Shaping a minibinder for a Rhizophagus ricin B lectin domain-containing protein

The starting design is a helical, 64-residue minibinder that sits against strands and loops of its target, a ricin B lectin domain-containing protein from Rhizophagus.

Target sequence: MKFNFLLLLSTALTAVAQLSNETMIIQSSGSDLFWALDNIKVVLKPREQAANWTIIRYSGGNYILLLPYDIPKKSVQYNGPGKQLTVEKNLNTKWLFEPESELPELICSSKQTNMCATEDEECKVIALYNGAVPRQRWIFHKVH

Starting binder: MSEKKTYEELEPQFEAIGELYFQGKDPDEIIRAFVKKAGLDPKYQDDYLQMFLLVIAEMIKARQ

Structure prediction before any mutation:
Amino acid sequence: MKFNFLLLLSTALTAVAQLSNETMIIQSSGSDLFWALDNIKVVLKPREQAANWTIIRYSGGNYILLLPYDIPKKSVQYNGPGKQLTVEKNLNTKWLFEPESELPELICSSKQTNMCATEDEECKVIALYNGAVPRQRWIFHKVH
Amino acid sequence: MSEKKTYEELEPQFEAIGELYFQGKDPDEIIRAFVKKAGLDPKYQDDYLQMFLLVIAEMIKARQ
């Protein structure tokens, strides 16, 4: 029991640091618009209406599950080329991106890796072929 | 069939091993080891992984 205080203090600090890295908001690289929900549809809205997103990294760190913070048991789903992203009761869609990146990043479906989240002219987030254009690049902000 | 454990049956155990995720361990590895240690049928390993990921998500929310 003589050194339990030091072990307890170290464990507590590690847990707090890890917790702050898993919830974020997602911003368009070219605007002040953020990922949000219109019912189950992923849309873009001003910061005041931004949704919070929980991420879980797995499969050796290569895949990320995107889950809305306020909706249990649902995740962001790729619905095929040209289709809007939705939040569904389904964890089958995994995403490829680096949430810790300091640069705007692509968010692409692991099911079809050349199809990436894209802002359209109607403020929807849709899946389009990777052109590496600004409307396909996203900035991740941690939420505390 | 009835041999697969439910989310509700496993939730407390998933909460206990969920600390391994926050320590940096891969959820795939955590669940593979858990299925073996708990004597669960490995044909349901992907289902158990999905249940575990949901528990991790709720643990993240609770820690905010």
């Amino acid at each position: 029991m003589k050194f339990n205080f030091l072990l307890l203090l170290s464990t507590a600090l590690t847990a707090v640091a890890q917790l702050s890295n898993e919830t974020m908001i997602i911003q368009s690289s070219g605007s002040d618009l953020f990922w949000a929900l219109d019912n189950i549809k992923v849309v873009l809205k001003p910061r005041e209406q931004a949704a919070n997103w929980t991420i879980i990294r797995y499969s050796g760190g290569n895949y990320i599950l995107l889950l809305p913070y306020d909706i249990p048991k649902k995740s962001v789903q790729y619905n095929g080329p040209g289709k809007q992203l939705t939040v569904e009761k389904n964890l089958n869609t995994k995403w490829l991106f680096e949430p810790e990146s300091e640069l705007p990043e692509l968010i692409c479906s692991s099911k079809q890796t050349n199809m990436c989240a894209t802002e359209d002219e109607e403020c929807k987030v849709i899946a389009l072929y990777n052109g590496a254009v600004p409307r396909q690049r996203w900035i991740f902000h941690k939420v505390h | 069939m009835s041999e697969k454990k439910t989310y509700e049956e496993l939730e407390p155990q998933f909460e206990a091993i969920g600390e391994l995720y926050f320590q940096g361990k891969d959820p795939d590895e955590i669940i593979r080891a858990f299925v073996k240690k708990a004597g669960l049928d490995p044909k349901y390993q992907d289902d158990y992984l999905q249940m575990f990921l949901l528990v991790i998500a709720e643990m993240i929310k609770a820690r905010q």

The binder's third helix lays Leu49, Leu53 and Leu54 across target Ile56, Tyr58 and Leu91, and its Lys61 meets target Tyr69. Binder Tyr21 also rests on target Ile56, while binder Asp26 and Asp28 hydrogen-bond to target Ser59. All structures, and all verdicts on whether binding rises, falls or holds, are computed rather than measured. Each variant is made from and compared with the best design so far, called the reference.

Is the variant with aspartate 26 to serine and aspartate 28 to lysine worse at binding than the reference?

Result: Yes, it is predicted to be worse. Both aspartates hydrogen-bond around target Ser59 in the reference, and the variant cannot be placed reliably. Losing those bonds may be responsible, though neither mutation is isolated.

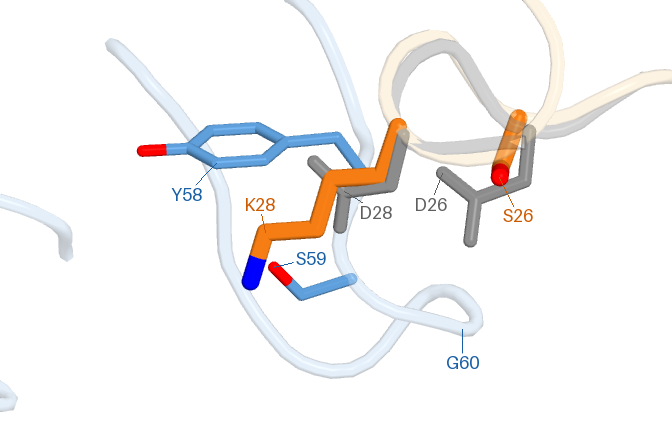
Aspartate 26 to serine and aspartate 28 to lysine on the earlier pose, with old side chains gray, new ones orange and target Tyr58, Ser59 and Gly60 blue. Dashes in these pictures mark polar contacts in a single prediction; only those that persist from model to model count as bonds in the text.

How do proline 27 to arginine and glutamine 64 to tyrosine alter the interaction?

Result: The predicted interaction is diminished. In the reference, the proline lies against target Tyr58 and the glutamine against target Tyr69. Larger residues may fit poorly, but there is no dependable pose to check.

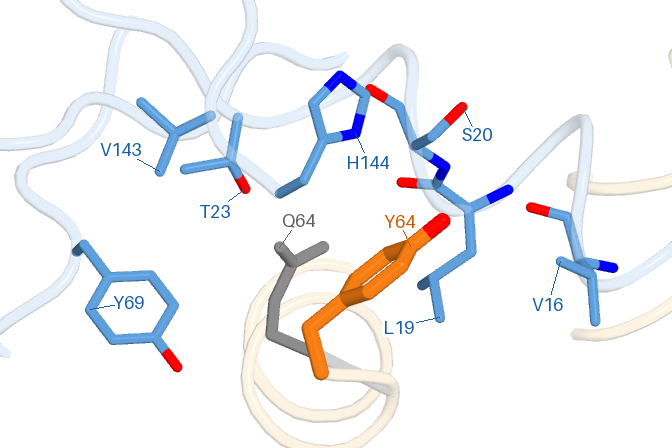
Glutamine 64 to tyrosine, overlaid on the earlier pose near target Thr23 and Tyr69.

Does pairing isoleucine 60 to lysine with lysine 61 to arginine help or hurt?

Result: It hurts predicted binding. The original isoleucine contacts target Glu22 and Thr54, and the original lysine bonds to target Tyr69. The variant's placement is uncertain, but trading a hydrophobic contact for a charge may be costly.

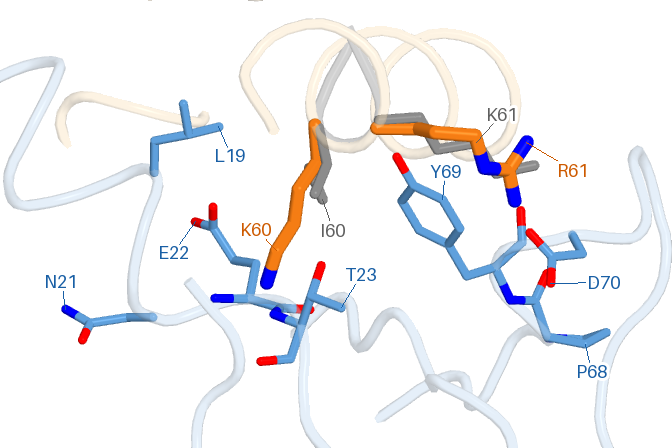
Isoleucine 60 to lysine and lysine 61 to arginine, overlaid on the earlier pose near target Glu22 and Tyr69.

Should lysine 61 to glutamate be considered a downgrade?

Result: No, it is a large predicted upgrade and becomes the reference. Glutamate still lies against target Tyr69 and bonds to its backbone, and it adds a salt bridge to target Lys73. The charge reversal probably turns repulsion into attraction. The binder also shifts, bringing its Tyr21 against target Arg57.

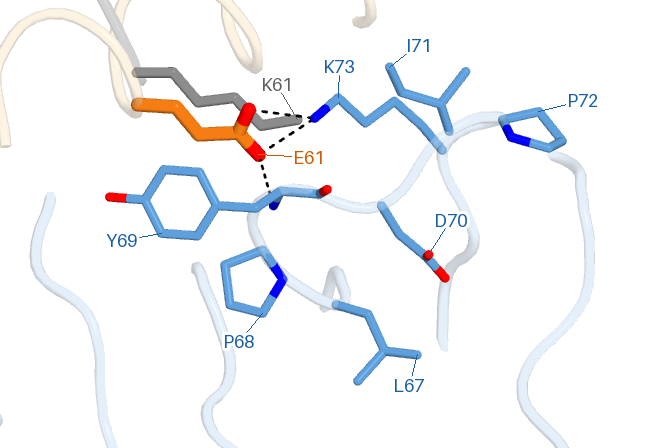
Lysine 61 to glutamate, beside target Tyr69 and Lys73.

How do leucine 54 to threonine and glutamate 58 to alanine alter recognition of the target?

Result: Predicted recognition worsens sharply, and no trustworthy pose emerges. Both original residues lean on target Lys73, and the leucine also reaches target Leu91. Shorter side chains may leave that patch uncovered.

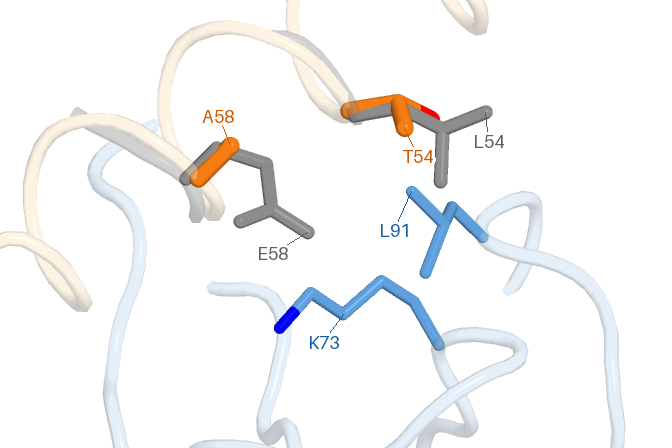
Leucine 54 to threonine and glutamate 58 to alanine, overlaid on the earlier pose near target Lys73 and Leu91.

True or false: would glutamine 64 to asparagine favor binding?

Result: False; predicted binding is about the same, and the reference stays. Glutamine hydrogen-bonds to the backbone of target Asn21, which the shorter asparagine only grazes. That bond at the binder's tip seems dispensable.

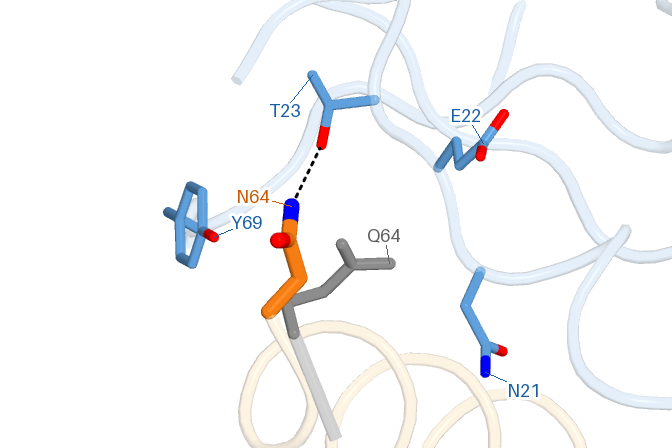
Glutamine 64 to asparagine, near target Asn21, Thr23 and Tyr69.

Is the variant with lysine 25 to aspartate and glutamine 64 to asparagine worse than the reference?

Result: No, it is predicted to bind better, and both mutations carry forward. The contacts do not explain this, since position 25 loses its backbone bond to target Arg57 and position 64 its bond to target Asn21. Asparagine alone is neutral, which points to the aspartate, perhaps because negative charge suits the arginine's neighborhood.

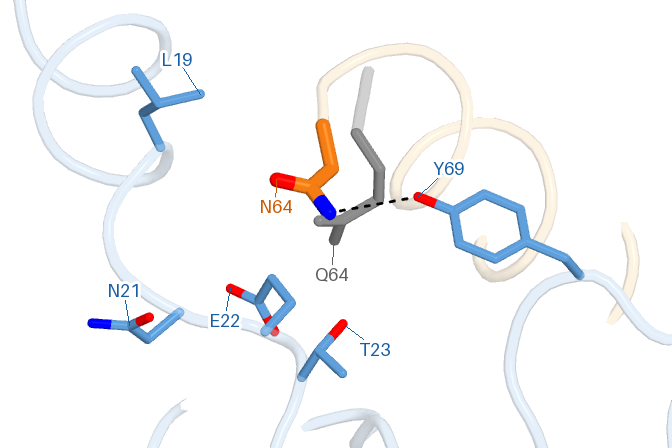
Glutamine 64 to asparagine, near target Leu19, Thr23 and Tyr69.

What does phenylalanine 22 to leucine do to the interaction?

Result: The computed interaction weakens. Phenylalanine has no lasting target contact and leucine merely brushes target Gln18, so the interface offers little explanation. The ring may support the binder's own fold.

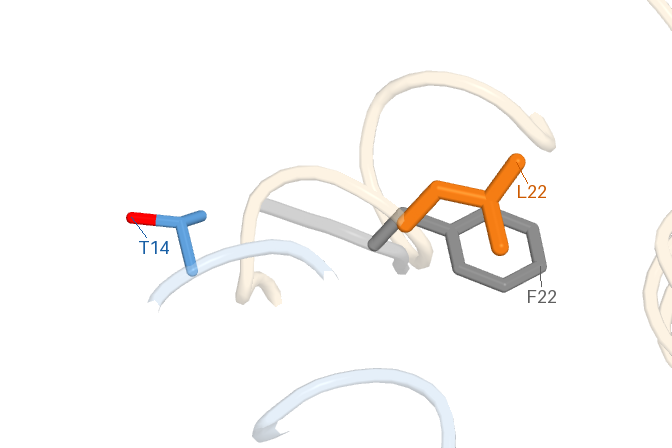
Phenylalanine 22 to leucine, with target Thr14.

Does glutamine 23 to asparagine help or hurt?

Result: Neither; predicted binding holds about level, and the mutation is not kept. Neither amide engages the target consistently, so the length probably matters little.

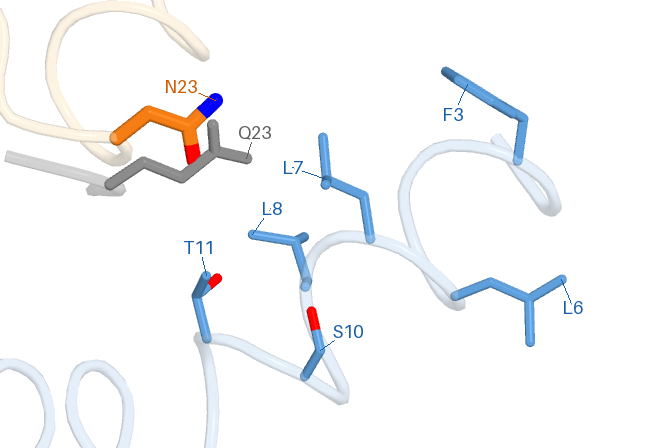
Glutamine 23 to asparagine, with target Leu7, Ser10 and Thr11.

Does glutamate 61 to tryptophan count as a downgrade?

Result: Yes, a large one in predicted binding. Tryptophan hydrogen-bonds to target Thr54 and spreads over the target loop from Leu67 to Pro72, but gives up the salt bridge to target Lys73 and the bond to target Tyr69. Broader packing apparently cannot replace those polar contacts.

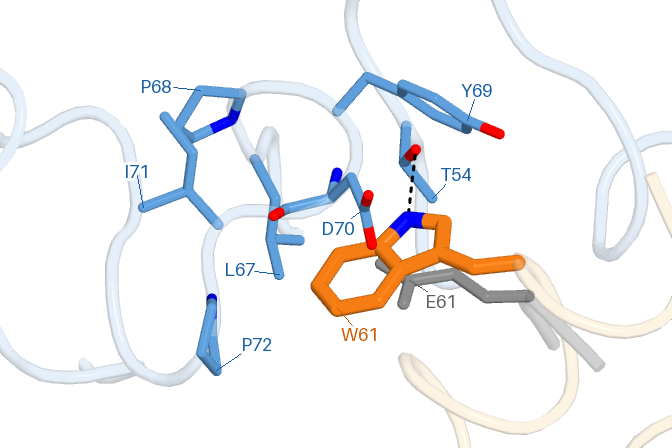
Glutamate 61 to tryptophan, among target Thr54, Leu67, Tyr69 and Pro72.

How does glycine 24 to glutamate change recognition?

Result: Modelled recognition worsens. Glycine only skims target Arg57, whereas glutamate forms a salt bridge with it. However, binder Asp26 trades its bonds to target Ser59 for the same arginine, and binder Asp28 loses its bridge to target Lys94. The loop may need glycine's backbone freedom more than another ion pair.

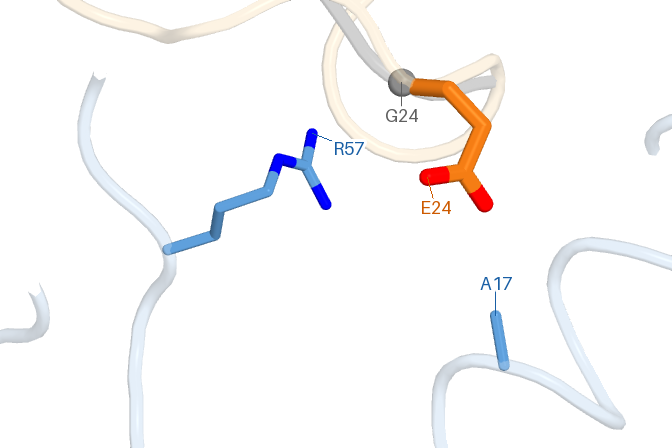
Glycine 24 to glutamate, with target Ala17 and Arg57.

Is it true that aspartate 28 to glutamate with isoleucine 60 to methionine would favor binding?

Result: False; the pair is expected to disfavor it strongly. Glutamate exchanges the bridge to target Lys94 for hydrogen bonds to target Tyr58 and Ser59. Methionine presses on target Thr54 and Ile56, which isoleucine only brushes. The longer side chains may displace the binder, which shifts and loses the contact between its Tyr21 and target Ile56.

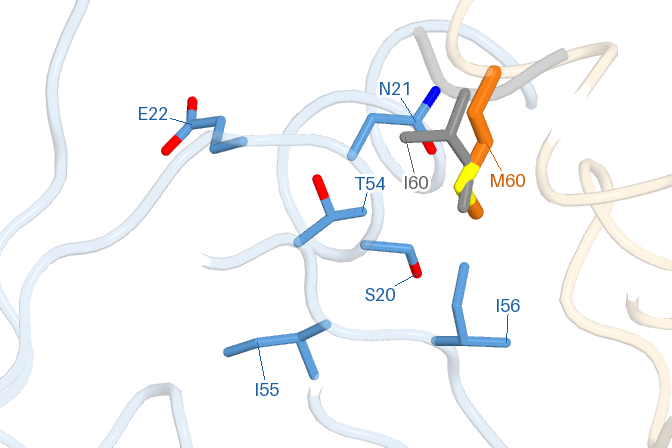
Isoleucine 60 to methionine, near target Ser20, Thr54 and Ile56.

Is the variant with only isoleucine 60 to lysine worse at binding?

Result: Yes, it is predicted to be far worse. Isoleucine's light contacts give way to packing against target Thr54 and a hydrogen bond to the backbone of target Ile55. These probably fail to repay the cost of drawing a charge partly out of water.

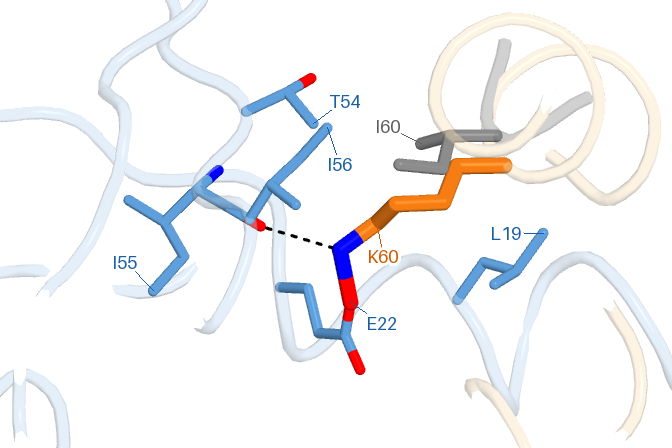
Isoleucine 60 to lysine, near target Thr54, Ile55 and Ile56.

How does leucine 53 to serine alter the interaction?

Result: The predicted interaction is enhanced, making this variant the reference. Leucine touches target Ile56, Tyr58, Ile64 and Leu91; serine keeps the last contact and hydrogen-bonds to the tyrosine, which may suit a small polar partner. Binder Asp26 now bridges to target Arg57 and binder Asp28 bonds to target Ser59, though similar rearrangements also occur in losing variants.

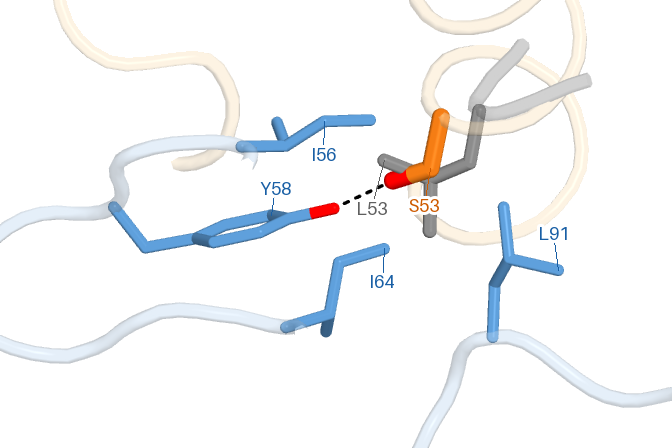
Leucine 53 to serine, among target Ile56, Tyr58, Ile64 and Leu91.

Do aspartate 26 to glutamate and aspartate 28 to asparagine together help or hurt?

Result: They hurt predicted binding badly. Position 26 loses its salt bridge to target Arg57, and position 28 its hydrogen bonds to target Ser59. The pose moves, and the bond between binder Ser53 and target Tyr58 disappears. Side-chain length, charge or both may matter here.

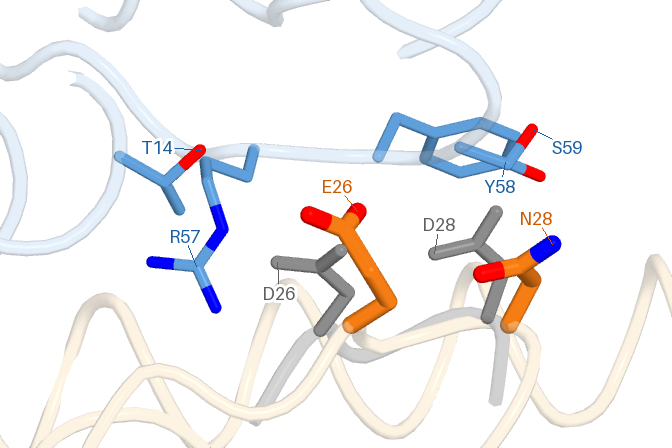
Aspartate 26 to glutamate and aspartate 28 to asparagine near target Arg57 and Ser59, with the old binder laid onto the new pose.

Should tyrosine 21 to leucine be seen as a step down?

Result: Yes, a steep one in predicted binding. Tyrosine rests on target Ile56 and Arg57 and shares backbone hydrogen bonding with the latter. The variant finds no convincing placement, suggesting that the broad ring helps seat the binder.

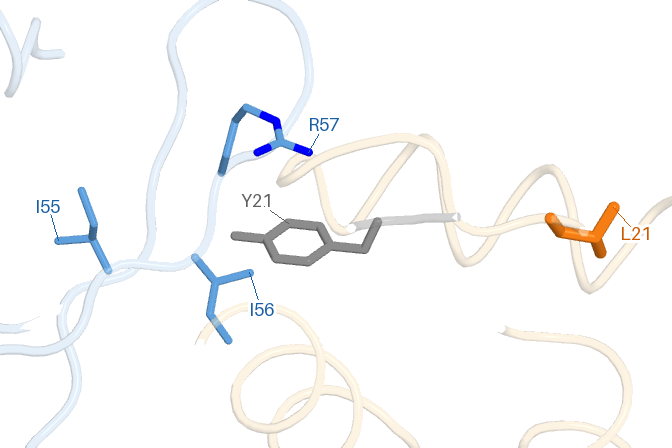
Tyrosine 21 to leucine, overlaid on the earlier pose near target Ile56 and Arg57.

How do glycine 24 to tryptophan and glutamate 61 to lysine affect recognition?

Result: Computed recognition worsens greatly, and the binder shifts. Tryptophan lacks glycine's backbone bond to target Arg57, while lysine holds target Tyr69 but forfeits the bridge to target Lys73. Earlier variants at both positions suggest that either mutation could contribute.

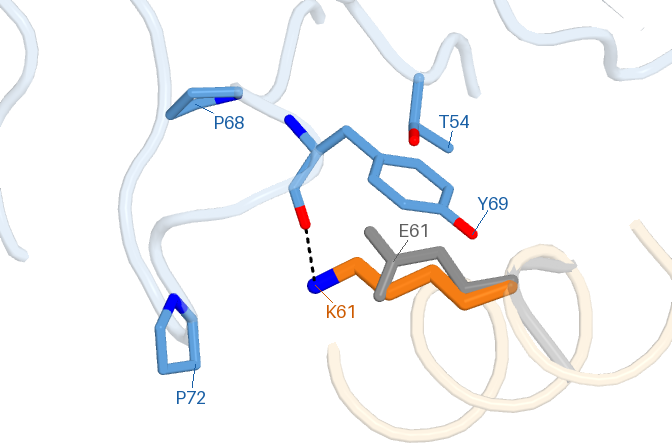
Glutamate 61 to lysine near target Tyr69 and Pro72, with the old binder laid onto the new pose.

The best design combines lysine 25 to aspartate, leucine 53 to serine, lysine 61 to glutamate and glutamine 64 to asparagine. Its interface is confidently modelled, and it is predicted to bind far better than the start.

Final binder: MSEKKTYEELEPQFEAIGELYFQGDDPDEIIRAFVKKAGLDPKYQDDYLQMFSLVIAEMIEARN

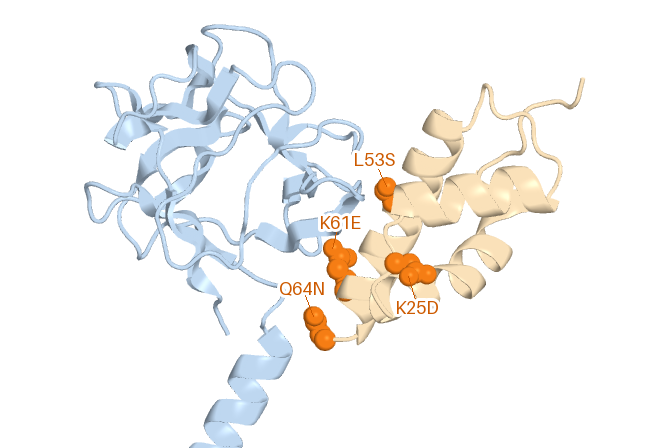
The final complex, with the target pale blue, the binder pale orange and side chains that differ from the start as orange spheres.

What does this target want from a binder? The predictions favor acidic residues near its positive charges, above all binder Glu61 facing target Lys73. Along the target strand from Ile56 to Ser59, they favor a binder with an aromatic ring at 21, glycine at 24 and aspartates at 25, 26 and 28. On the third helix they prefer a small hydroxyl at 53 for target Tyr58, and hydrophobic side chains at 54 and 60. The evidence for binder positions 26, 28 and 54 comes only from paired mutations, while 23 and 64 accept either amide.

The predictions disfavor lysine at binder positions 60 and 61, tryptophan at 61, and leucine in place of the rings at 21 and 22. Extra contacts alone are a poor guide, since several variants gain them and are still predicted to bind worse.